# Editing a nanobody against a hydrolase

Target hydrolase (possibly a single domain of it): MATLRAPRPERATSMPERIYLAGPMSPASFGLSEAPSDWDWNHPAFNRLAAQYRAQGYEVVNPAELDAEAGDVGDLEWHEYLRRDIKVLADCTRIVMLPGWHNSKGARLEHYIASELGFEVDYL

Starting nanobody, numbered sequentially rather than by an antibody scheme: QVQLQESGGGLVQPGGSLRLSCAASGFTFDDYVMSWVRQAPGEGREWVSSIGWDGGSTYYADSVKGRFTIARDNVKNTLYLLMDSLKSDDTAVYYCARLSYGSGEFDSWGQGTQVTVSS

Folding the sequences together gives this model.
Amino acid sequence: MATLRAPRPERATSMPERIYLAGPMSPASFGLSEAPSDWDWNHPAFNRLAAQYRAQGYEVVNPAELDAEAGDVGDLEWHEYLRRDIKVLADCTRIVMLPGWHNSKGARLEHYIASELGFEVDYL
Amino acid sequence: QVQLQESGGGLVQPGGSLRLSCAASGFTFDDYVMSWVRQAPGEGREWVSSIGWDGGSTYYADSVKGRFTIARDNVKNTLYLLMDSLKSDDTAVYYCARLSYGSGEFDSWGQGTQVTVSS
């Protein structure tokens, strides 16, 4: 007999498995009223975690690397960083909240968006 | 209730060293950025150093960079400030402070420990 017509394709895992790292970067997130001359935007903490997850085989979106690629750390307006980050966040399926994320306006927004999008959420 | 208790201050000659400690209790220590803030006689409070939750992120005021080292022991719930190459300008009361959740303000302070650098 003829095969029944297939149902609609499942969309289960058409998106890549990608981890987004979210956490504090700004001087205010660390209690500073202004940045010291050698402020590093907490990039070393992000880069260390990205390396750890990639060593375990995960694909990782690391905002510290996005900032470094742009060459504009601290030069963009807040809404420009946010727009960039939301675009890449939407392509992820898991978000990892670095310690202190609740002190970061951007990380709190990313947490909210990721939760509404049904992400797996990990807290460090 | 949140308690922060500094110790280790004292009188030291220029070029000398001291180690300050801050014993913390009444809260989950490793959930908070911790800082050292100092106040010289007749001056406002001056931020000295901050340390992130796991001790991996450390930050220093330009006036102390290269001379001071902040550290934390999250098992003992203790914050440290190692001060080397002390100068007379470092004379102050040193406070341990906790950064509040969701704001850039310190919400808990110790009583302070006096550091005096004089010949």

Every structure and binding outcome here is computed by structure prediction, and none is measured.

## Mutant 1: L99F

Problem: The starting nanobody is the first reference. Its Leu99, in CDR3, rests against target Phe30 and Gly31. How does phenylalanine fare there?

Solution: L99F is predicted to be damaging, so Leu99 stays. The mutant cannot be placed reliably on the target, leaving its contacts unknown. A rigid ring may fit poorly in the space that leucine fills.

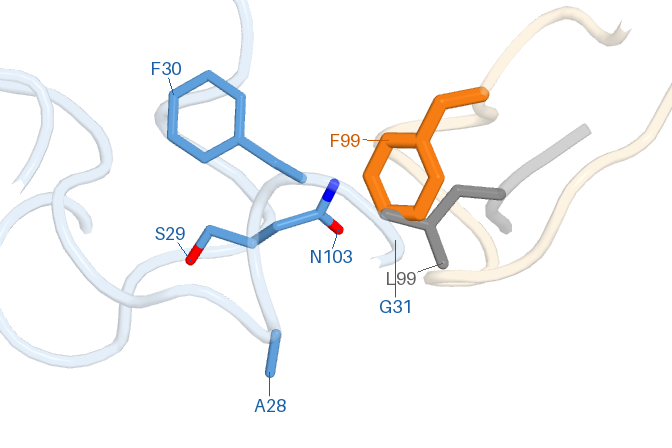
L99F near target Phe30 and Gly31, with the old side chain gray, the new one orange and target residues blue. Throughout, dashed lines are the polar contacts of just the one model drawn; the description keeps to bonds found in a majority of the models.

## Mutant 2: Y59N

Problem: What happens when the aromatic Tyr59 of CDR2 becomes a small, polar asparagine?

Solution: Y59N is expected to give a weaker binder and is dropped. Tyr59 lies against target Phe30, Trp39 and Asp40, and hydrogen bonds to Asp40 and the Asn42 backbone. With asparagine, no dependable binding mode emerges, plausibly because its amide lacks the ring's reach and surface.

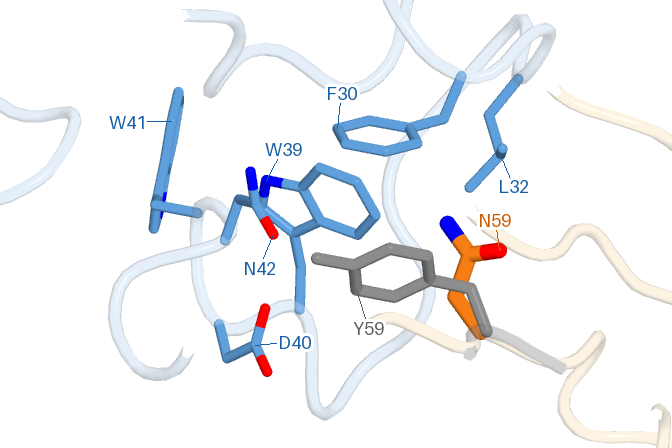
Y59N laid onto the earlier design's pose, near target Phe30, Trp39, Asp40 and Asn42.

## Mutant 3: Y101S

Problem: What follows from trimming Tyr101 in CDR3 to serine?

Solution: Y101S is predicted to be advantageous, and this mutant becomes the reference. Tyrosine leans on target His102, whereas serine only grazes His102 and Asn103. Elsewhere, binder Trp53 gains contact with target Asn103, and binder Asp62 packs against target Ser37. Removing the ring may let the rest of the nanobody settle better.

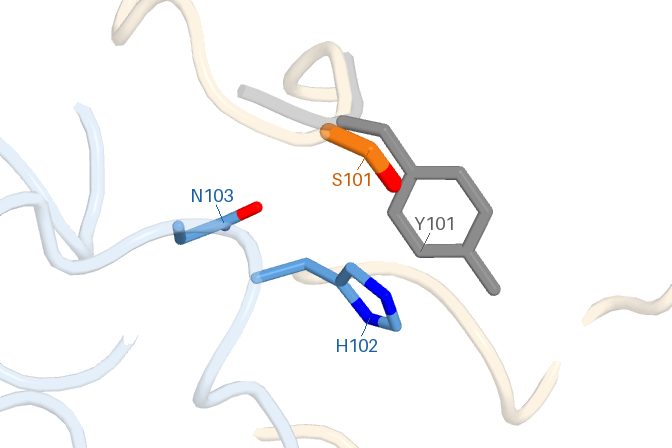
Y101S beside target His102 and Asn103.

## Mutant 4: G52I and F106Y

Problem: Gly52 in CDR2 becomes isoleucine while Phe106 in CDR3 becomes tyrosine. What is their joint effect?

Solution: The mutant is expected to be a much stronger binder, and both edits enter the reference. Gly52 only brushes target Phe30, while Ile52 also reaches lightly to Asn42, Ala45 and Arg48. Binder residue 106 trades packing against target Gly31 for glancing contact with Phe30, Gly31 and Leu32.

The nanobody also shifts. Its Asp54 gains a salt bridge to target Arg48, and the backbones of its Gly56 and Ser100 hydrogen bond to target Arg48 and Asn103, respectively. Binder Ser50 loses its bond to the target's Phe30 backbone, and binder Trp53 leaves target Phe30 and Gly100. The new polar links may explain the gain, but neither edit can be credited alone.

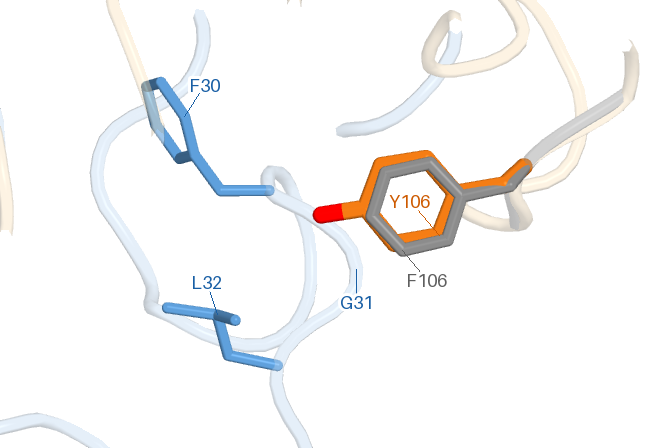
F106Y near target Phe30, Gly31 and Leu32, with the old binder laid onto the new pose.

## Mutant 5: G56D

Problem: Gly56 in CDR2 sits beside target Arg48. What does an aspartate do here?

Solution: G56D is predicted to be severely damaging, and glycine is retained. The Gly56 backbone hydrogen bonds to Arg48, but the mutant finds no trustworthy placement despite offering an opposite charge. The loop may need a backbone shape that glycine adopts more easily.

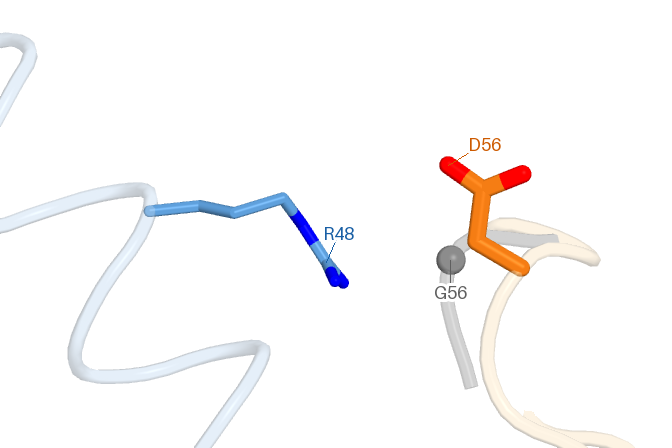
G56D beside target Arg48.

## Mutant 6: G104T

Problem: How does CDR3 respond when Gly104 becomes threonine?

Solution: A much weaker binder is expected, so the reference stands. Glycine's backbone hydrogen bond to target Asn103 gives way to threonine packing against target Ala28. Threonine branches close to the backbone and may draw this part of the loop away from a useful contact with Asn103.

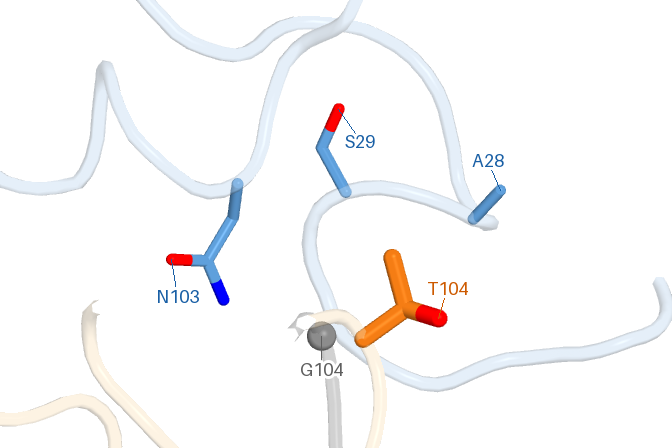
G104T near target Ala28, Ser29 and Asn103.

## Mutant 7: Y59M

Problem: What is the effect of a flexible, hydrophobic methionine in place of binder Tyr59?

Solution: Y59M is predicted to be highly damaging and is discarded. In the reference, tyrosine contacts target Trp39 and Asp40 and hydrogen bonds to the latter. The mutant has no reliable docked position, which suggests that hydrophobicity alone cannot replace a flat ring bearing a hydrogen bond donor.

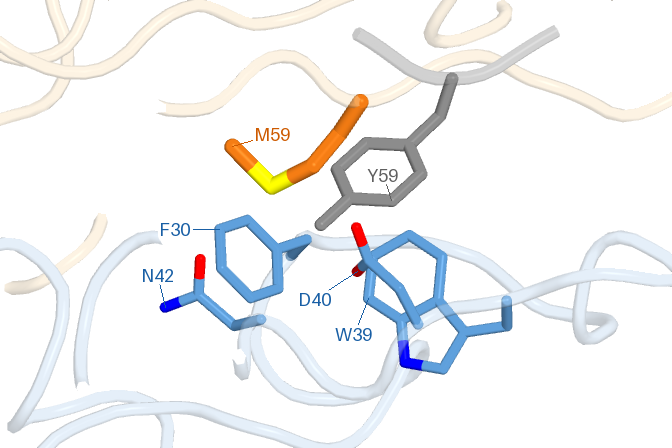
Y59M near target Trp39 and Asp40.

## Mutant 8: D31V

Problem: Asp31 in CDR1 lies at the edge of the interface. What does valine change?

Solution: D31V is expected to give a stronger binder and joins the reference. Aspartate skims target Pro99, and valine skims both Pro99 and Leu124. The backbone of binder Ser101 also gains a hydrogen bond to target His102. These nonpolar neighbors may suit valine better than a charge, though the contacts are light.

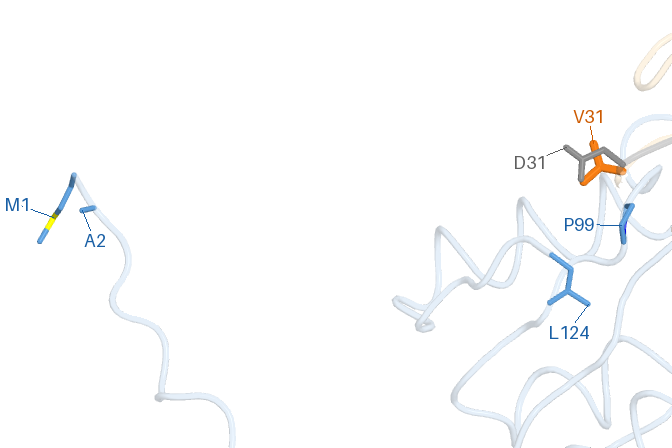
D31V near target Pro99 and Leu124.

## Mutant 9: V33H

Problem: What comes of replacing Val33 in CDR1 with histidine?

Solution: V33H is predicted to be tolerated, with little net change, and the reference keeps valine. Histidine preserves valine's contact with target Phe30, adds packing against Pro99 and hydrogen bonds to that proline's backbone. Binder Tyr106 gains a bond to the target's Phe30 backbone, and binder Trp53 exchanges target Pro24 for Ala45. The added contacts do not explain the neutral outcome.

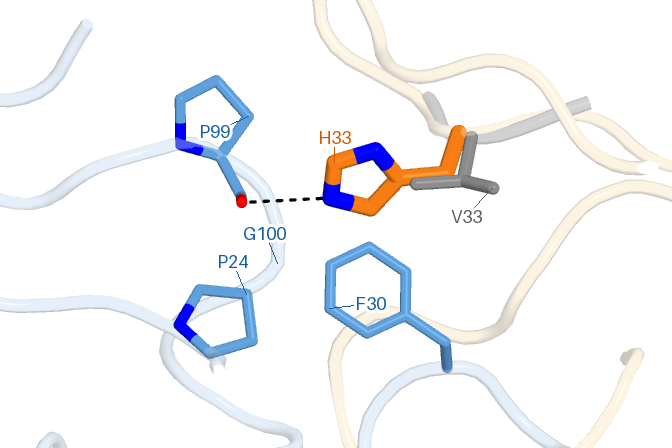
V33H near target Phe30 and Pro99.

## Mutant 10: D54G, G56E and Y59F

Problem: In CDR2, Asp54 becomes glycine, Gly56 glutamate and Tyr59 phenylalanine. How does the combination fare?

Solution: This mutant is expected to be a far weaker binder and is set aside. It yields no credible arrangement on the target. The edits remove the carboxylate that pairs with target Arg48, replace the glycine bonded to that arginine, and delete the hydroxyl available to target Asp40. Any of these could contribute.

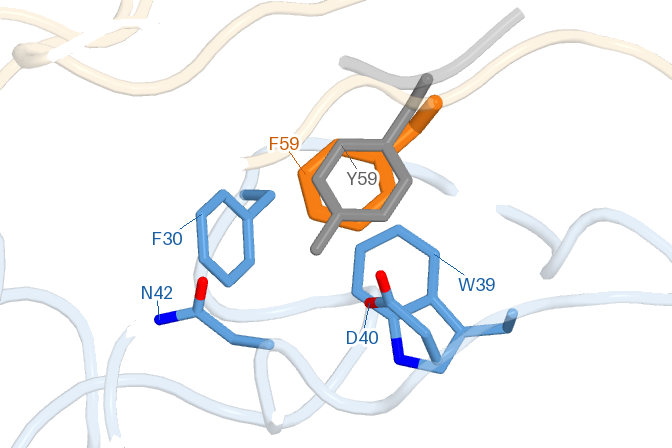
Y59F near target Trp39, Asp40 and Asn42.

## Mutant 11: V33H, G104P and Y106F

Problem: Histidine at binder position 33 now comes with proline at 104 and a return to phenylalanine at 106. What results?

Solution: The combination is predicted to be advantageous and becomes the reference. His33 again keeps contact with target Phe30 and adds packing and a hydrogen bond at Pro99. Pro104 replaces glycine's backbone bond to target Asn103 with packing against Ser29 and Asn103. Phe106 still brushes target Phe30 and Gly31, but no longer Leu32.

Binder Trp53 moves from target Pro24 to Ala45, and binder Lys65 gains packing against target Asp38. Binder Ser101 and Gly102 lose backbone bonds to target His102 and Asn103, respectively. Better packing may outweigh those losses, but this comparison isolates no single edit.

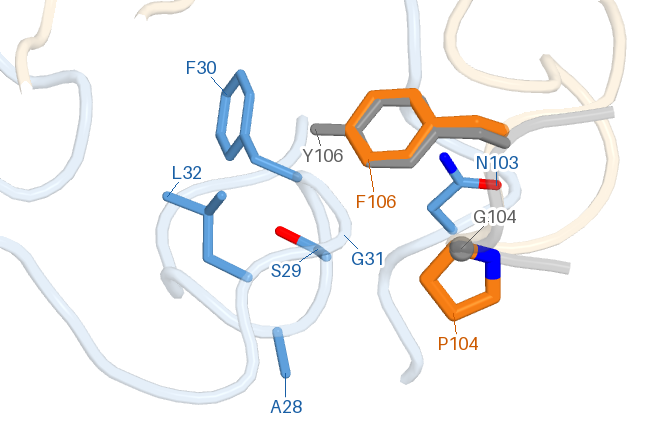
G104P and Y106F near target Ser29, Phe30, Gly31 and Asn103.

## Mutant 12: S101Y

Problem: With CDR3 now altered, what happens if Ser101 reverts to tyrosine?

Solution: S101Y is expected to give a weaker binder, so serine remains. Where serine lightly touches target His102 and Asn103, tyrosine packs against His102 and bonds to it through the backbone. Binder Lys65, however, loses its packing against target Asp38. As mutant 3 suggests, bulk here may compromise the wider fit.

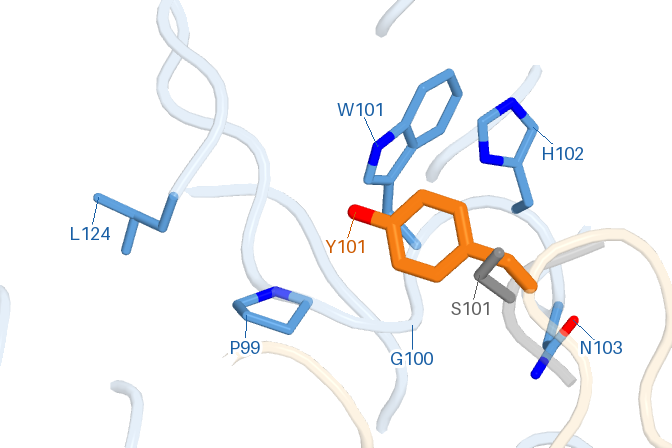
S101Y near target His102 and Asn103.

## Mutant 13: S57Q and Y59K

Problem: In CDR2, Ser57 becomes glutamine and Tyr59 becomes lysine, close to target Asp40. What is the outcome?

Solution: The pair is predicted to be strongly damaging, and neither edit is kept. Ser57 only grazes target Pro44 and Arg48, while Tyr59 engages target Trp39 and Asp40. The mutant cannot be positioned with confidence. Losing the ring is a likely cause given Y59N and Y59M, although glutamine may contribute.

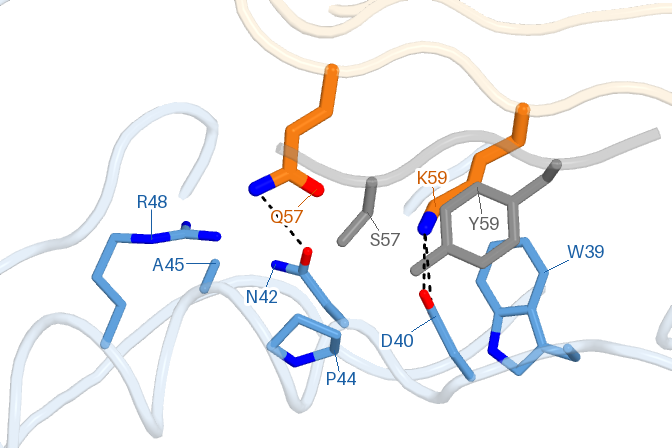
S57Q and Y59K near target Trp39, Asp40, Pro44 and Arg48.

## Mutant 14: D54Y

Problem: What does exchanging the charged Asp54 of CDR2 for tyrosine do?

Solution: A far weaker binder is expected, and Asp54 stays. Tyrosine gives up the salt bridge to target Arg48 and lies against Ala45, Leu49, Pro99 and Leu124. Binder Ile52 gains packing with target Phe30, and the binder's Gly55 backbone bonds to Arg48. Meanwhile, binder His33 loses its bond to target Pro99, and binder Trp53 leaves target Ala45. The new contacts apparently cannot repay these losses.

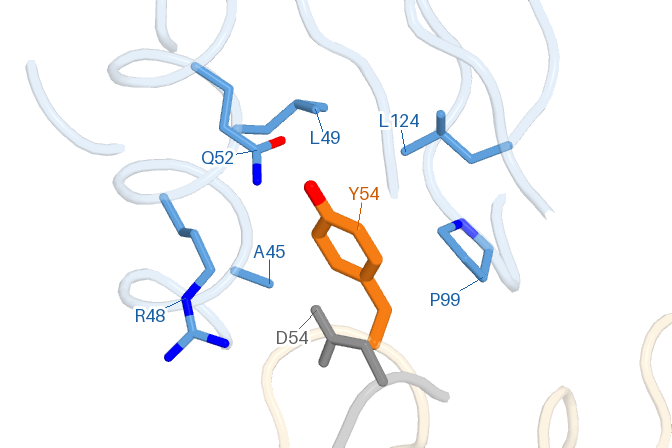
D54Y near target Ala45, Arg48, Leu49, Pro99 and Leu124.

## Mutant 15: W53S, Y59F and F106R

Problem: Binder Trp53 becomes serine, Tyr59 phenylalanine and Phe106 arginine. How does the complex respond?

Solution: These edits are predicted to be very damaging and are not adopted. The nanobody takes a different pose. Trp53 packs against target Ala45, Leu98 and Pro99, whereas serine scarcely reaches Pro99 and Gly100. Phe59 contacts target Phe30 and Trp39 but lacks the bond to Asp40. Residue 106 leaves target Phe30 and Gly31 to lie against the like-charged target Arg108. Lost packing, the missing bond and repulsion may all play a part.

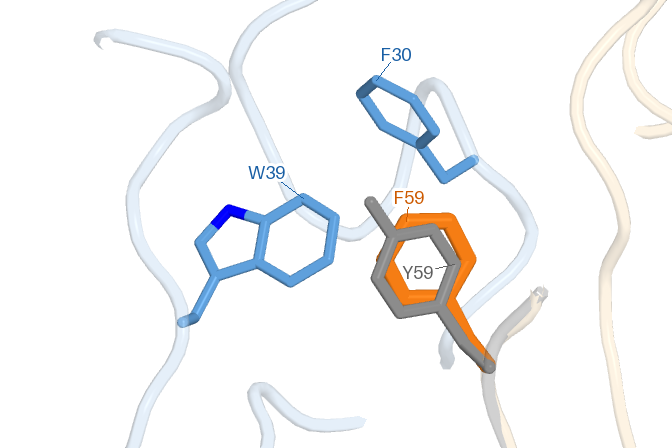
Y59F near target Phe30 and Trp39, with the old binder laid onto the new pose.

## Mutant 16: S57D and P104Q

Problem: What follows when Ser57 in CDR2 becomes aspartate and Pro104 in CDR3 becomes glutamine?

Solution: The mutant is expected to be a much weaker binder, leaving the reference unchanged. Unlike the lightly engaged serine, Asp57 forms a salt bridge with target Arg48, but it also approaches the negative target Asp40. Gln104 keeps proline's packing partners, adds target Ala28 and hydrogen bonds to Asn103. Binder Gly102 also bonds to Asn103, while binder Lys65 loses packing against target Asp38. Repulsion at Asp40 may outweigh the gains, though the edits are not tested separately.

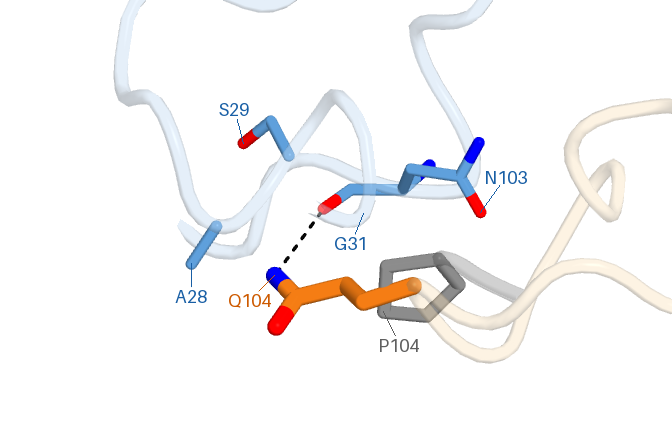
P104Q near target Ala28, Ser29 and Asn103.

## Mutant 17: Y59W

Problem: How does the larger tryptophan compare with binder Tyr59?

Solution: Y59W is predicted to be tolerated, about level with the reference, which keeps tyrosine. Tryptophan preserves the packing against target Trp39 and Asp40 and the hydrogen bond to Asp40, and adds Phe30 and Asn42. Binder Ile52 gains packing with target Phe30 and binder Ser57 bonds to target Asn42, while binder Trp53 loses target Ala45. An aromatic ring with a donor seems to be what this position needs.

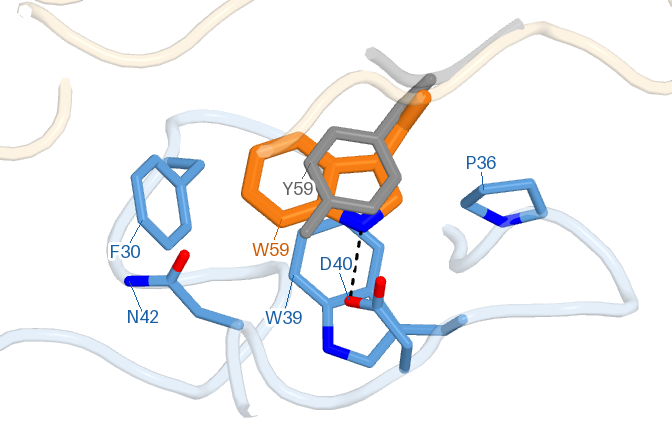
Y59W near target Phe30, Trp39, Asp40 and Asn42.

## Mutant 18: P104G

Problem: What happens when binder Pro104 alone returns to glycine?

Solution: An essentially equal binder is expected, and proline stays. Packing against target Ser29 and Asn103 gives way to a backbone bond to Asn103, and binder Ser101 and Gly102 regain their bonds to target His102 and Asn103. Either way of holding Asn103 appears to serve, so proline alone is unlikely to explain the gain in mutant 11.

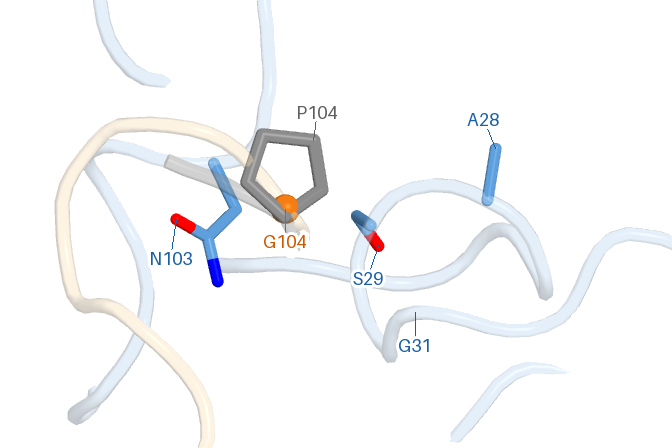
P104G near target Ser29 and Asn103.

## The design with D31V, V33H, G52I, Y101S and G104P

Mutant 11 is the best design overall. Its interface is modelled with confidence, and it is expected to be a much stronger binder than the starting nanobody.

Its sequence: QVQLQESGGGLVQPGGSLRLSCAASGFTFDVYHMSWVRQAPGEGREWVSSIIWDGGSTYYADSVKGRFTIARDNVKNTLYLLMDSLKSDDTAVYYCARLSSGSPEFDSWGQGTQVTVSS

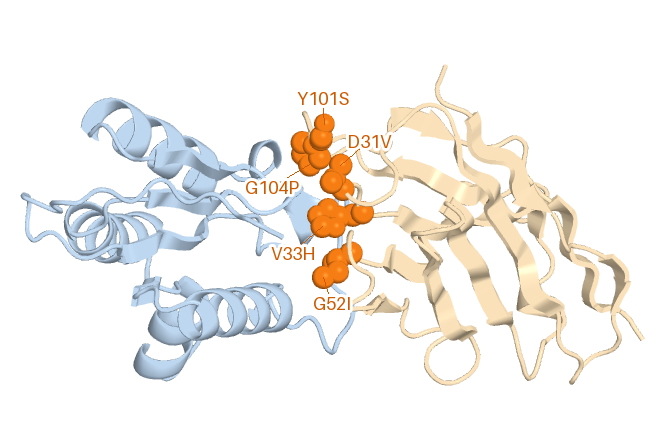
The whole final complex, with the target pale blue, the binder pale orange and side chains that differ from the start as orange spheres.

## What this target wants from a binder

In CDR2, the predictions favor an aromatic hydrogen bond donor at 59, either tyrosine or tryptophan, facing target Trp39 and Asp40. They also favor an acidic Asp54 and a glycine at 56 to hold target Arg48. Binder Trp53 supplies packing against target Ala45, Leu98 and Pro99, though neither it nor Ile52 is tested alone.

Around target Phe30, the predictions favor leucine at binder position 99 and accept valine or histidine at 33. They prefer a nonpolar valine at 31, a small serine at 101, and glycine or proline at 104, where CDR3 meets target Asn103. The unedited framework contributes too, with Trp47 against target Leu32 and Pro36, Asp62 bonded to target Ser37, and Lys65 paired with target Asp38.

The predictions disfavor the nonaromatic residues tried at binder position 59, the aromatic ones tried at 54, 99 and 101, aspartate at 56 and threonine at 104. On evidence from combined edits only, they also argue against placing like charges beside target Asp40 or Arg108.